The binder covers a mostly helical surface of the target, a histidine kinase/HSP90-like ATPase domain-containing protein from Eubacteriales. One stretch of this surface is rich in acidic side chains, and another is largely hydrophobic. All structures and binding effects here are computed, not measured.

Target sequence: MADFIKFTVTGKPEYIQVVRMGIATLAGNVGFDVEAVDDIKLAVDEACKAITCHGFNSWTNMYEVSCELQEDKMTIAVTDVGDGRSITKEYCPCKNCPQDGDLAMVVIKTLMDQVEIKAMYGEQKSIVMVKSK

Starting binder, a 79-residue minibinder: SEEEERELAERIIRLFDRLYDRLLKDGIISEDAPDEEIEEKLMKAYDSSEGGNEKFRRIPRSVIREFIRELIKEKKRRR

Predicted complex (target, then binder):
């Protein structure tokens, strides 16, 4: 039986830290070591940025972060569930965000064991990441 | 402590080593890419992750750049 935690988050960069620290807490509690927790934190941060920033040529006013906790792995999905274009570009002024989505995906793929981008109903996107113990 | 900072530096160097290999594997850099291009991409990855891992901020940005430059030299020397 897997445990589930879900965050529903307004698409503002300042709320990414709440998601990051919540996911880090869950990872630590289920026994990931310090380096794996660090990898998960960075990957989640990049995924949330990609969903809310320019990395996928979209802006969202809302996203979900779902976390499935299993004995041997942790599955994290970051999903754009907004209505599309309610957040303007000046609302997300991430000067350190990668200029294209390729670099963000490189970071995520380096840190996590499996990474998949799923398209849902055309414009909606989900980044699904798996880290194994 | 001094040991904790050394371990952090080693983890960061391993991270950049993994990122380098992924950049090559995904075709984002070529084996012949100029050092400056590789450094820029790795520095961008560090800058992007600054907020995601507070521990990385303990190491000055200039030291991170030096780690990256040494990594690039080592990777290209092994060819």

At the outset, the binder's first helix pairs Arg11, Arg14 and Arg18 with the target's Asp38, Glu35 and Asp39, respectively, and rests Leu19 and Leu23 on the hydrophobic stretch around target Val106 and Val107. Its second helix reaches target Glu46, Lys49 and Leu103, and its third reaches Asp38, Lys41 and Leu42. Each variant is made from, and compared with, the best design so far, the incumbent.

The D26L substitution is predicted to decrease affinity sharply. Binder Asp26, in the first helix, only grazes target Val106 and Lys109, and with leucine no reliable binding arrangement emerges. The carboxylate may matter beside the lysine, but such slight contacts do not explain so large a loss.

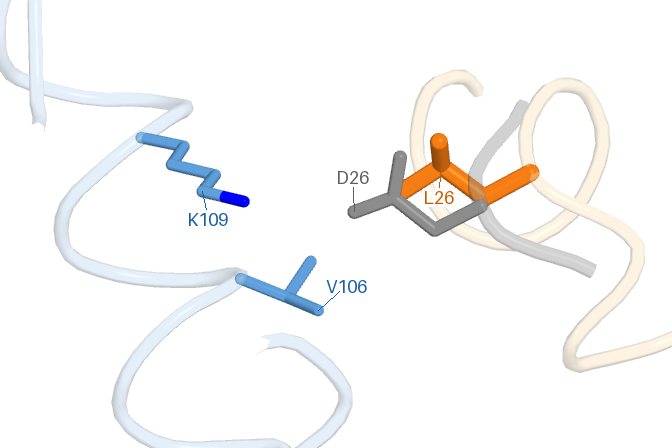
D26L near target Val106 and Lys109, with the old side chain in gray, the new one in orange and target residues in blue. These views use one predicted model apiece and draw its polar contacts as dashes; the discussion ignores those that don't recur across predictions.

The R11Y variant gains greatly in modelled binding strength. Binder Arg11 forms a salt bridge with target Asp38, whereas tyrosine lies against Glu35, Asp38 and Leu42 and hydrogen-bonds to Asp39. A broad ring with a polar tip plausibly suits a site where acids border a leucine. Binder Arg18 loses its hydrogen bond to the target's Thr110 backbone, and binder Asn53 its packing on Leu42, yet this variant becomes the incumbent.

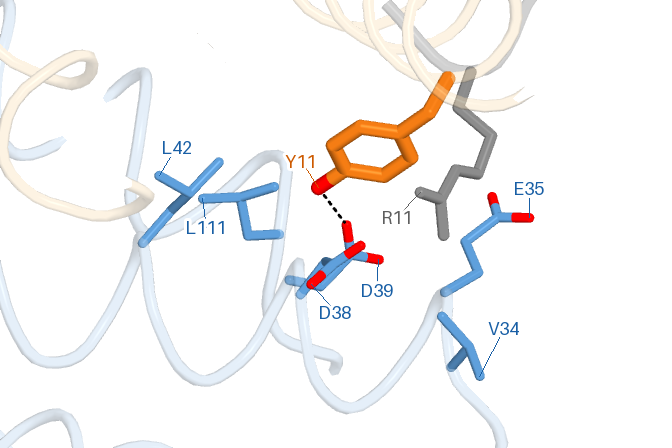
R11Y with target Glu35, Asp38, Asp39 and Leu42.

E7R is predicted to leave binding essentially unchanged. Neither side chain at this first-helix position holds a steady contact with the target, which probably explains why reversing the charge matters little. The incumbent stays.

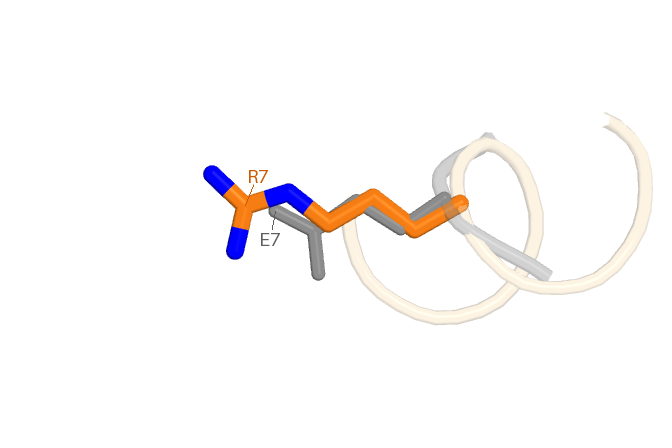
E7R, with no target residue close enough to be drawn.

For R18K/S48E/G51D/G52D, the computed verdict is much worse. In the incumbent, binder Arg18 pairs with target Asp39, Ser48 hydrogen-bonds to target Glu46 and Lys49, and both glycines offer backbone hydrogen bonds to target Arg20. The variant has no dependable modelled complex. Added acids near Glu46 could be repelled, and replacing glycines could strain the backbone, but the causes cannot be separated.

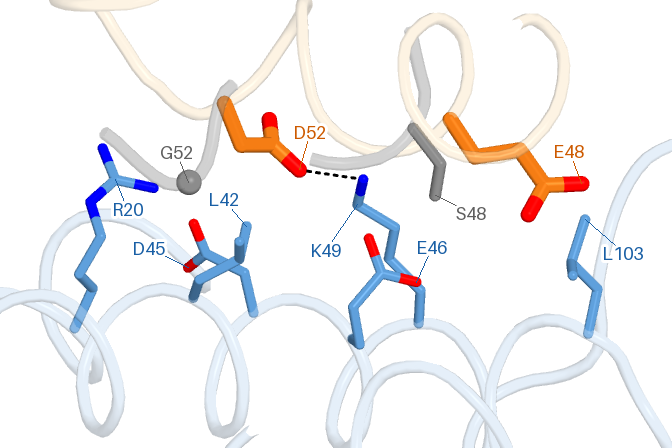
G52D and S48E near target Arg20, Asp45, Glu46 and Lys49.

With D26F in place, predicted binding falls steeply. Binder Asp26 has only a marginal contact with target Val106, yet phenylalanine, like leucine, leaves no credible docked structure. The position seems to reject hydrophobic replacements, for reasons the contacts do not reveal.

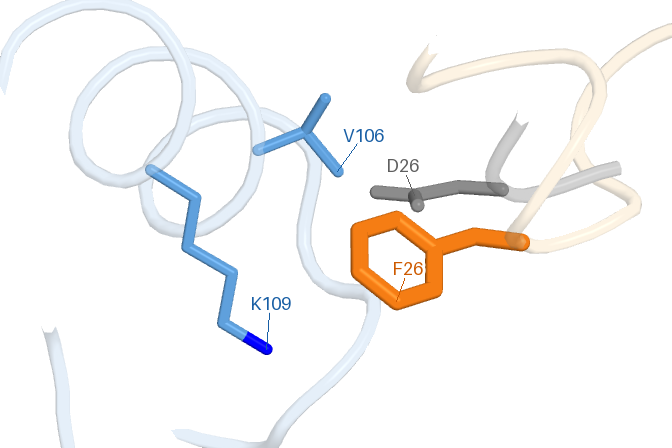
D26F beside target Val106 and Lys109.

E7R/A45I/S49L/E50A renders the binder more potent in the predictions. In its second helix, Ala45 and Ser49 only brush the target. Ile45 now packs against target Leu103 and Val107, and Leu49 against Leu42 and Glu46. Binder Arg7 just reaches target Val34, position 50 makes no steady contact before or after, and binder Glu54 loses a salt bridge to target Arg20. Since E7R alone is neutral, filling space with larger hydrophobic side chains is the likeliest explanation, though neither is tested alone. All four substitutions pass into the new incumbent.

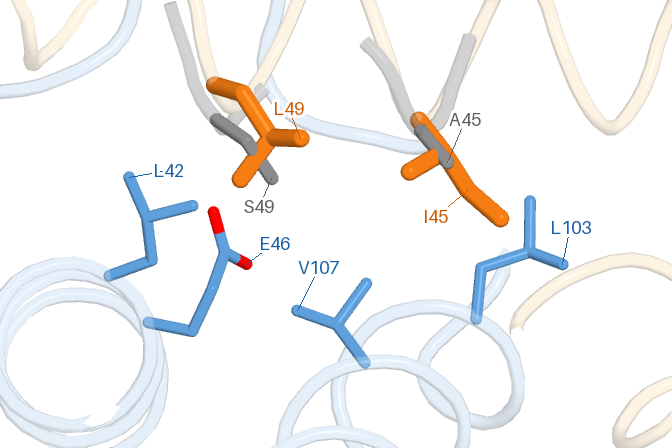
S49L and A45I with target Leu42, Glu46, Leu103 and Val107.

The E31P substitution does not appreciably alter predicted affinity. This binder loop position has no steady target contact with either residue, and the loop apparently accommodates proline's rigidity. The substitution is not kept.

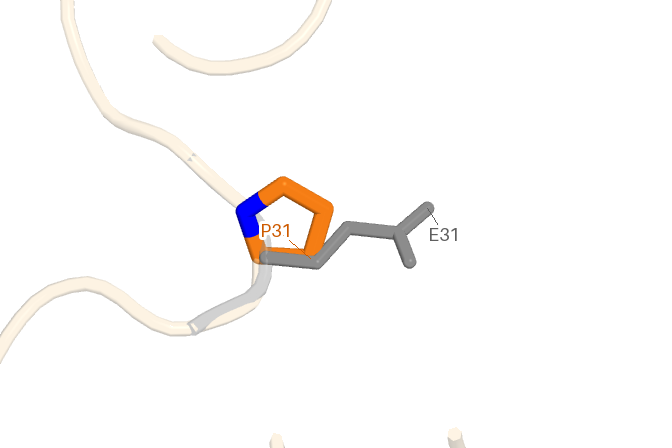
E31P, with no target residue near enough to show.

The Y11H variant loses modelled strength against the incumbent. Histidine still packs on target Glu35, but gives up tyrosine's packing on Asp38 and Leu42 and its hydrogen bond to Asp39. The smaller ring seems too short to span the site.

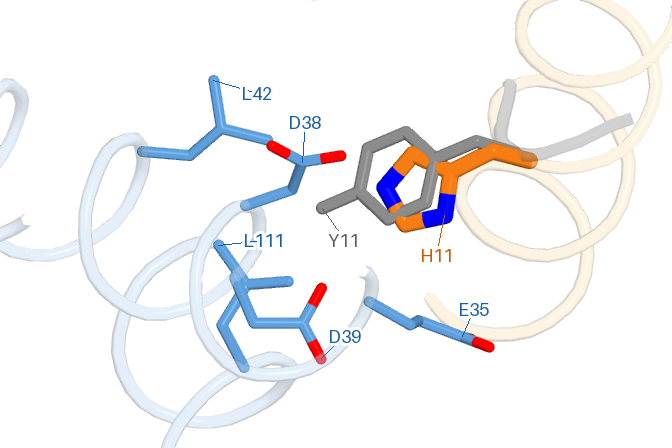
Y11H with target Glu35, Asp38, Asp39 and Leu42.

L49E is predicted to make a poorer binder. Glutamate lies against target Leu42 and Glu46 just as leucine does, but brings a negative charge close to Glu46. Repulsion, along with the cost of shielding a carboxylate from water, probably accounts for the loss.

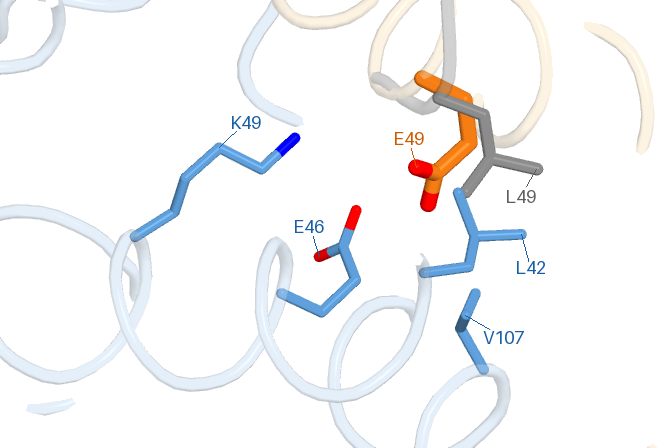
L49E near target Leu42, Glu46, Lys49 and Val107.

Computed binding for Y11R/L23M/D26Y/D47V is greatly worsened. Binder Arg11 forms salt bridges with target Glu35, Asp38 and Asp39 but lacks tyrosine's contact with Leu42, and binder Arg18 loses Asp39. Met23 only skims target Val106, where leucine packs. Tyr26 settles against target Lys109 while binder Arg22 leaves both Val106 and Lys109, and Val47 drops a faint contact with target Asn96. No single culprit is isolated, although earlier variants make positions 11 and 26 suspects. Extra salt bridges do not guarantee a better interface.

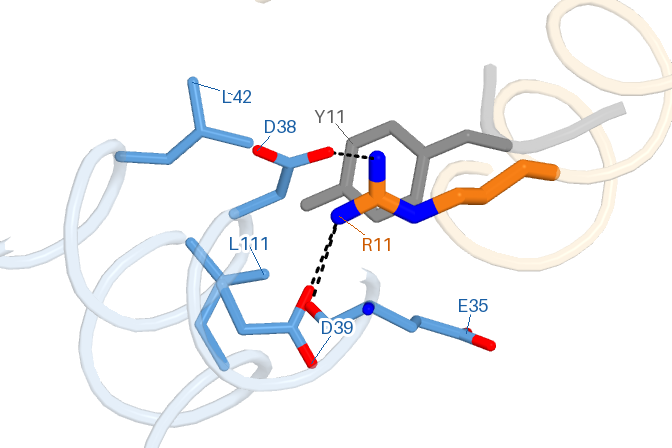
Y11R among target Glu35, Asp38, Asp39 and Leu42.

With I28N/K44N/S48Q/N53W, predicted binding falls. Binder Asn28 loses isoleucine's packing on target Asp102, and Asn44 hardly reaches Leu103, on which lysine rests. Gln48 keeps the hydrogen bond to target Glu46 but loses serine's side-chain bond to Lys49 and its contact with Pro98. Trp53, in a binder loop, covers target Asp38, Lys41 and Leu42 where asparagine barely reaches Leu42. However, binder Ile45 slips off target Val107 and Leu49 off Leu42, so the scattered losses may outweigh that added coverage.

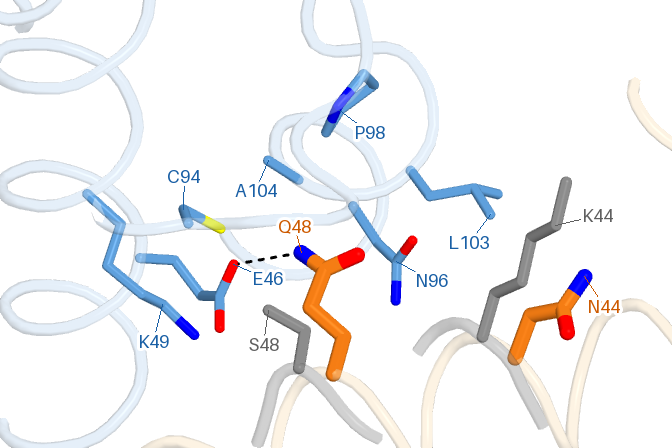
S48Q and K44N near target Glu46, Lys49, Pro98 and Leu103.

R7I/Y11R/R14H/I45Y renders the binder far less potent in the model. Binder Ile7 loses a glancing contact with target Val34, Arg11 trades tyrosine's broad coverage for a salt bridge to Asp38, and His14 reduces the salt bridge with Glu35 to a hydrogen bond. Tyr45 adds target Val106 to isoleucine's contacts, but binder Arg22 and Leu23 lose Val106, and Leu19 loses Val107. The bulky ring may displace the first helix, though removing Tyr11 could itself explain much of the decline.

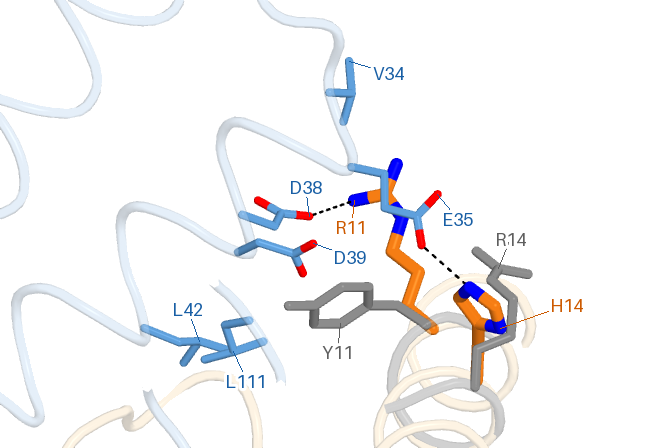
Y11R and R14H with target Glu35, Asp38, Asp39 and Leu42.

The Y11I substitution greatly decreases predicted affinity. Of tyrosine's target partners, isoleucine keeps only Asp38, and it has no side-chain group that can hydrogen-bond to Asp39. Binder Leu15 and Leu19 gain hydrophobic contacts, but binder Leu49 loses target Leu42. Taken with arginine and histidine, this suggests that the site needs tyrosine's combination of reach, flat surface and hydroxyl.

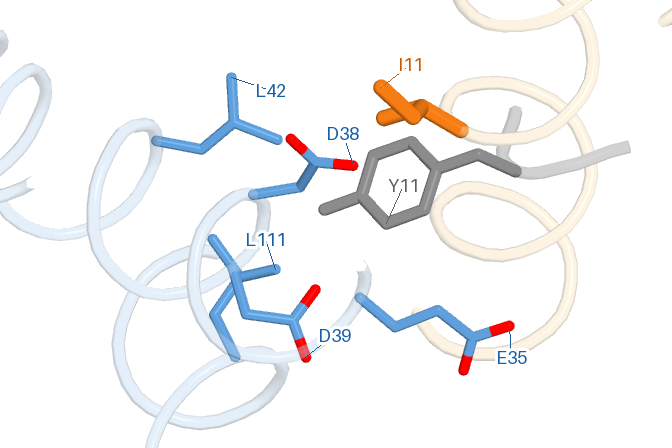
Y11I beside target Glu35, Asp38, Asp39 and Leu42.

The R7K variant roughly keeps the incumbent's modelled strength. Lysine preserves the charge and loses only arginine's faint contact with target Val34, while binder Ile28 comes off target Asp102. Position 7 again looks peripheral, and Arg7 stays.

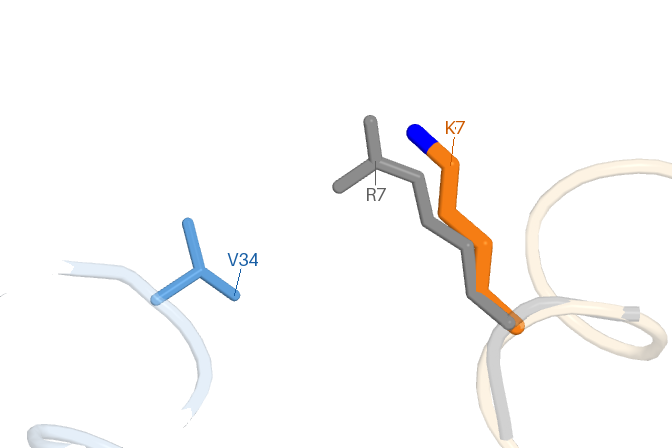
R7K near target Val34.

R22Q/A33T/K41I/K55D is predicted to bind about as well as the incumbent. Binder Gln22 keeps arginine's packing on target Val106 but no longer touches Lys109, removing a positive charge from beside it, and binder Asp26 now forms a salt bridge with that lysine. Binder position 33 remains clear of the target, and position 41 remains marginal near Leu103. Asp55 gives up both lysine's salt bridge with target Asp38 and its unfavorable proximity to target Lys41. Gains and losses may cancel, and none of these substitutions is carried forward.

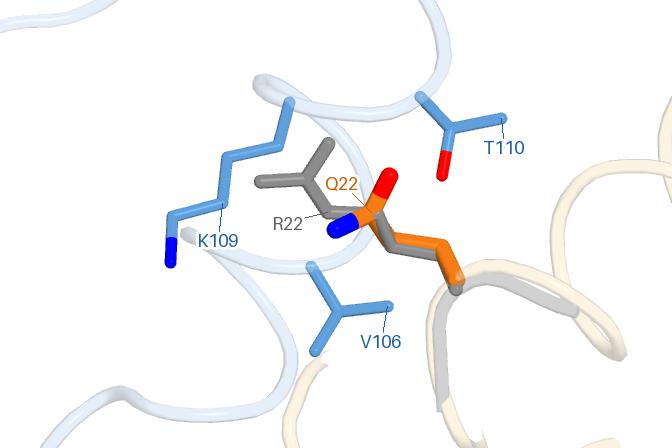
R22Q with target Val106, Lys109 and Thr110.

For S48F, the computed verdict is worse. Phenylalanine packs on target His54, Pro98 and Leu103 and retains the backbone hydrogen bond to Lys49, but forfeits serine's side-chain bonds to Glu46 and Lys49. Binder Leu49 also loses target Leu42. As the glutamate and glutamine variants hint, a small polar side chain seems to fit this spot better than a larger one.

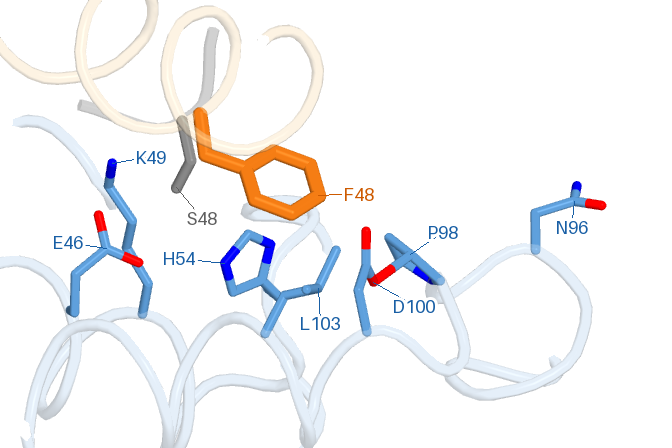
S48F among target Glu46, Lys49, His54, Pro98 and Leu103.

With L19S/R22Q/I45D/K55H, predicted binding drops severely, and no trustworthy complex is obtained. In the incumbent, binder Leu19 packs on target Val107 and Thr110, Ile45 on Leu103 and Val107, and Arg22 on Val106 and Lys109, while Lys55 pairs with Asp38. An earlier variant tolerates changes at positions 22 and 55, so suspicion falls on placing serine and aspartate against the hydrophobic patch, although neither is isolated.

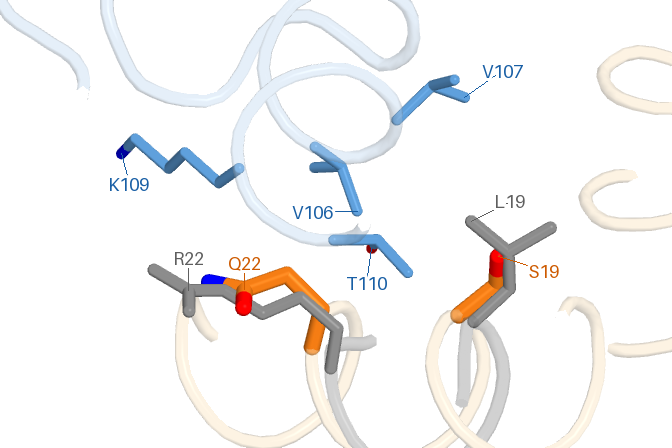
R22Q and L19S near target Val106, Val107, Lys109 and Thr110.

F56Y renders the binder neither more nor less potent, as modelled. Both rings pack on target Leu42 from the binder's third helix, and the added hydroxyl finds no partner on the target. Phe56 is retained.

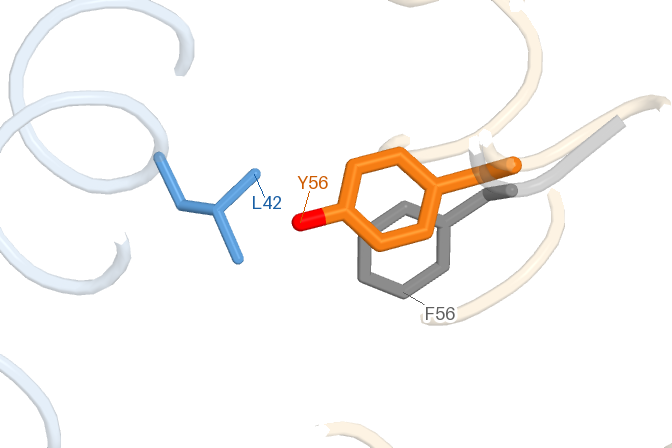
F56Y against target Leu42.

The best design overall is therefore E7R/R11Y/A45I/S49L/E50A, which has a confidently modelled interface and is predicted to bind far better than the starting binder.

Final sequence: SEEEERRLAEYIIRLFDRLYDRLLKDGIISEDAPDEEIEEKLMKIYDSLAGGNEKFRRIPRSVIREFIRELIKEKKRRR

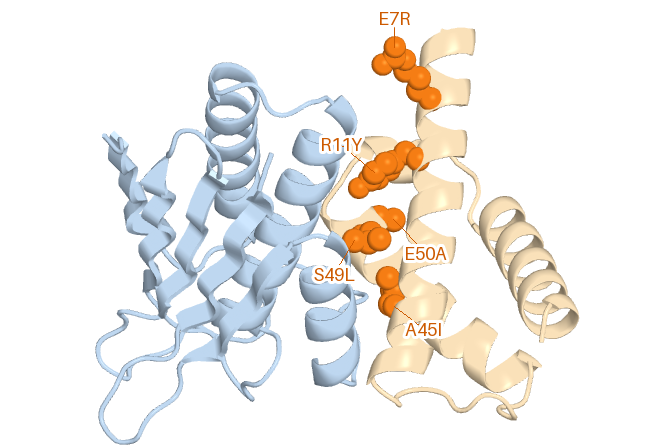
The final complex, with the target in pale blue, the binder in pale orange and side chains that differ from the start as orange spheres.

Against this target, the predictions favor a binder that covers exposed hydrophobic side chains while satisfying the charged groups around them. The clearest preference is tyrosine at binder position 11, spanning target Glu35, Asp38 and Leu42 and hydrogen-bonding to Asp39. Beside it, binder Arg14 and Arg18 complement the acidic stretch. Aliphatic side chains at binder positions 19, 23 and 45 cover target Leu103, Val106 and Val107, while leucine at 49 and an aromatic ring at 56 cover Leu42. Binder position 48 appears best as a serine bonding to target Glu46 and Lys49, with the glycines at 51 and 52 left in place near target Arg20. Binder positions 7 and 31 tolerate the changes tried.

The predictions disfavor arginine, histidine or isoleucine at binder position 11, an acid at 49 beside target Glu46, bulk at 48, and hydrophobic replacements for Asp26, however lightly it touches the target. Less certainly, because the substitutions come in groups, they also argue against polar or charged side chains at binder positions 19 and 45.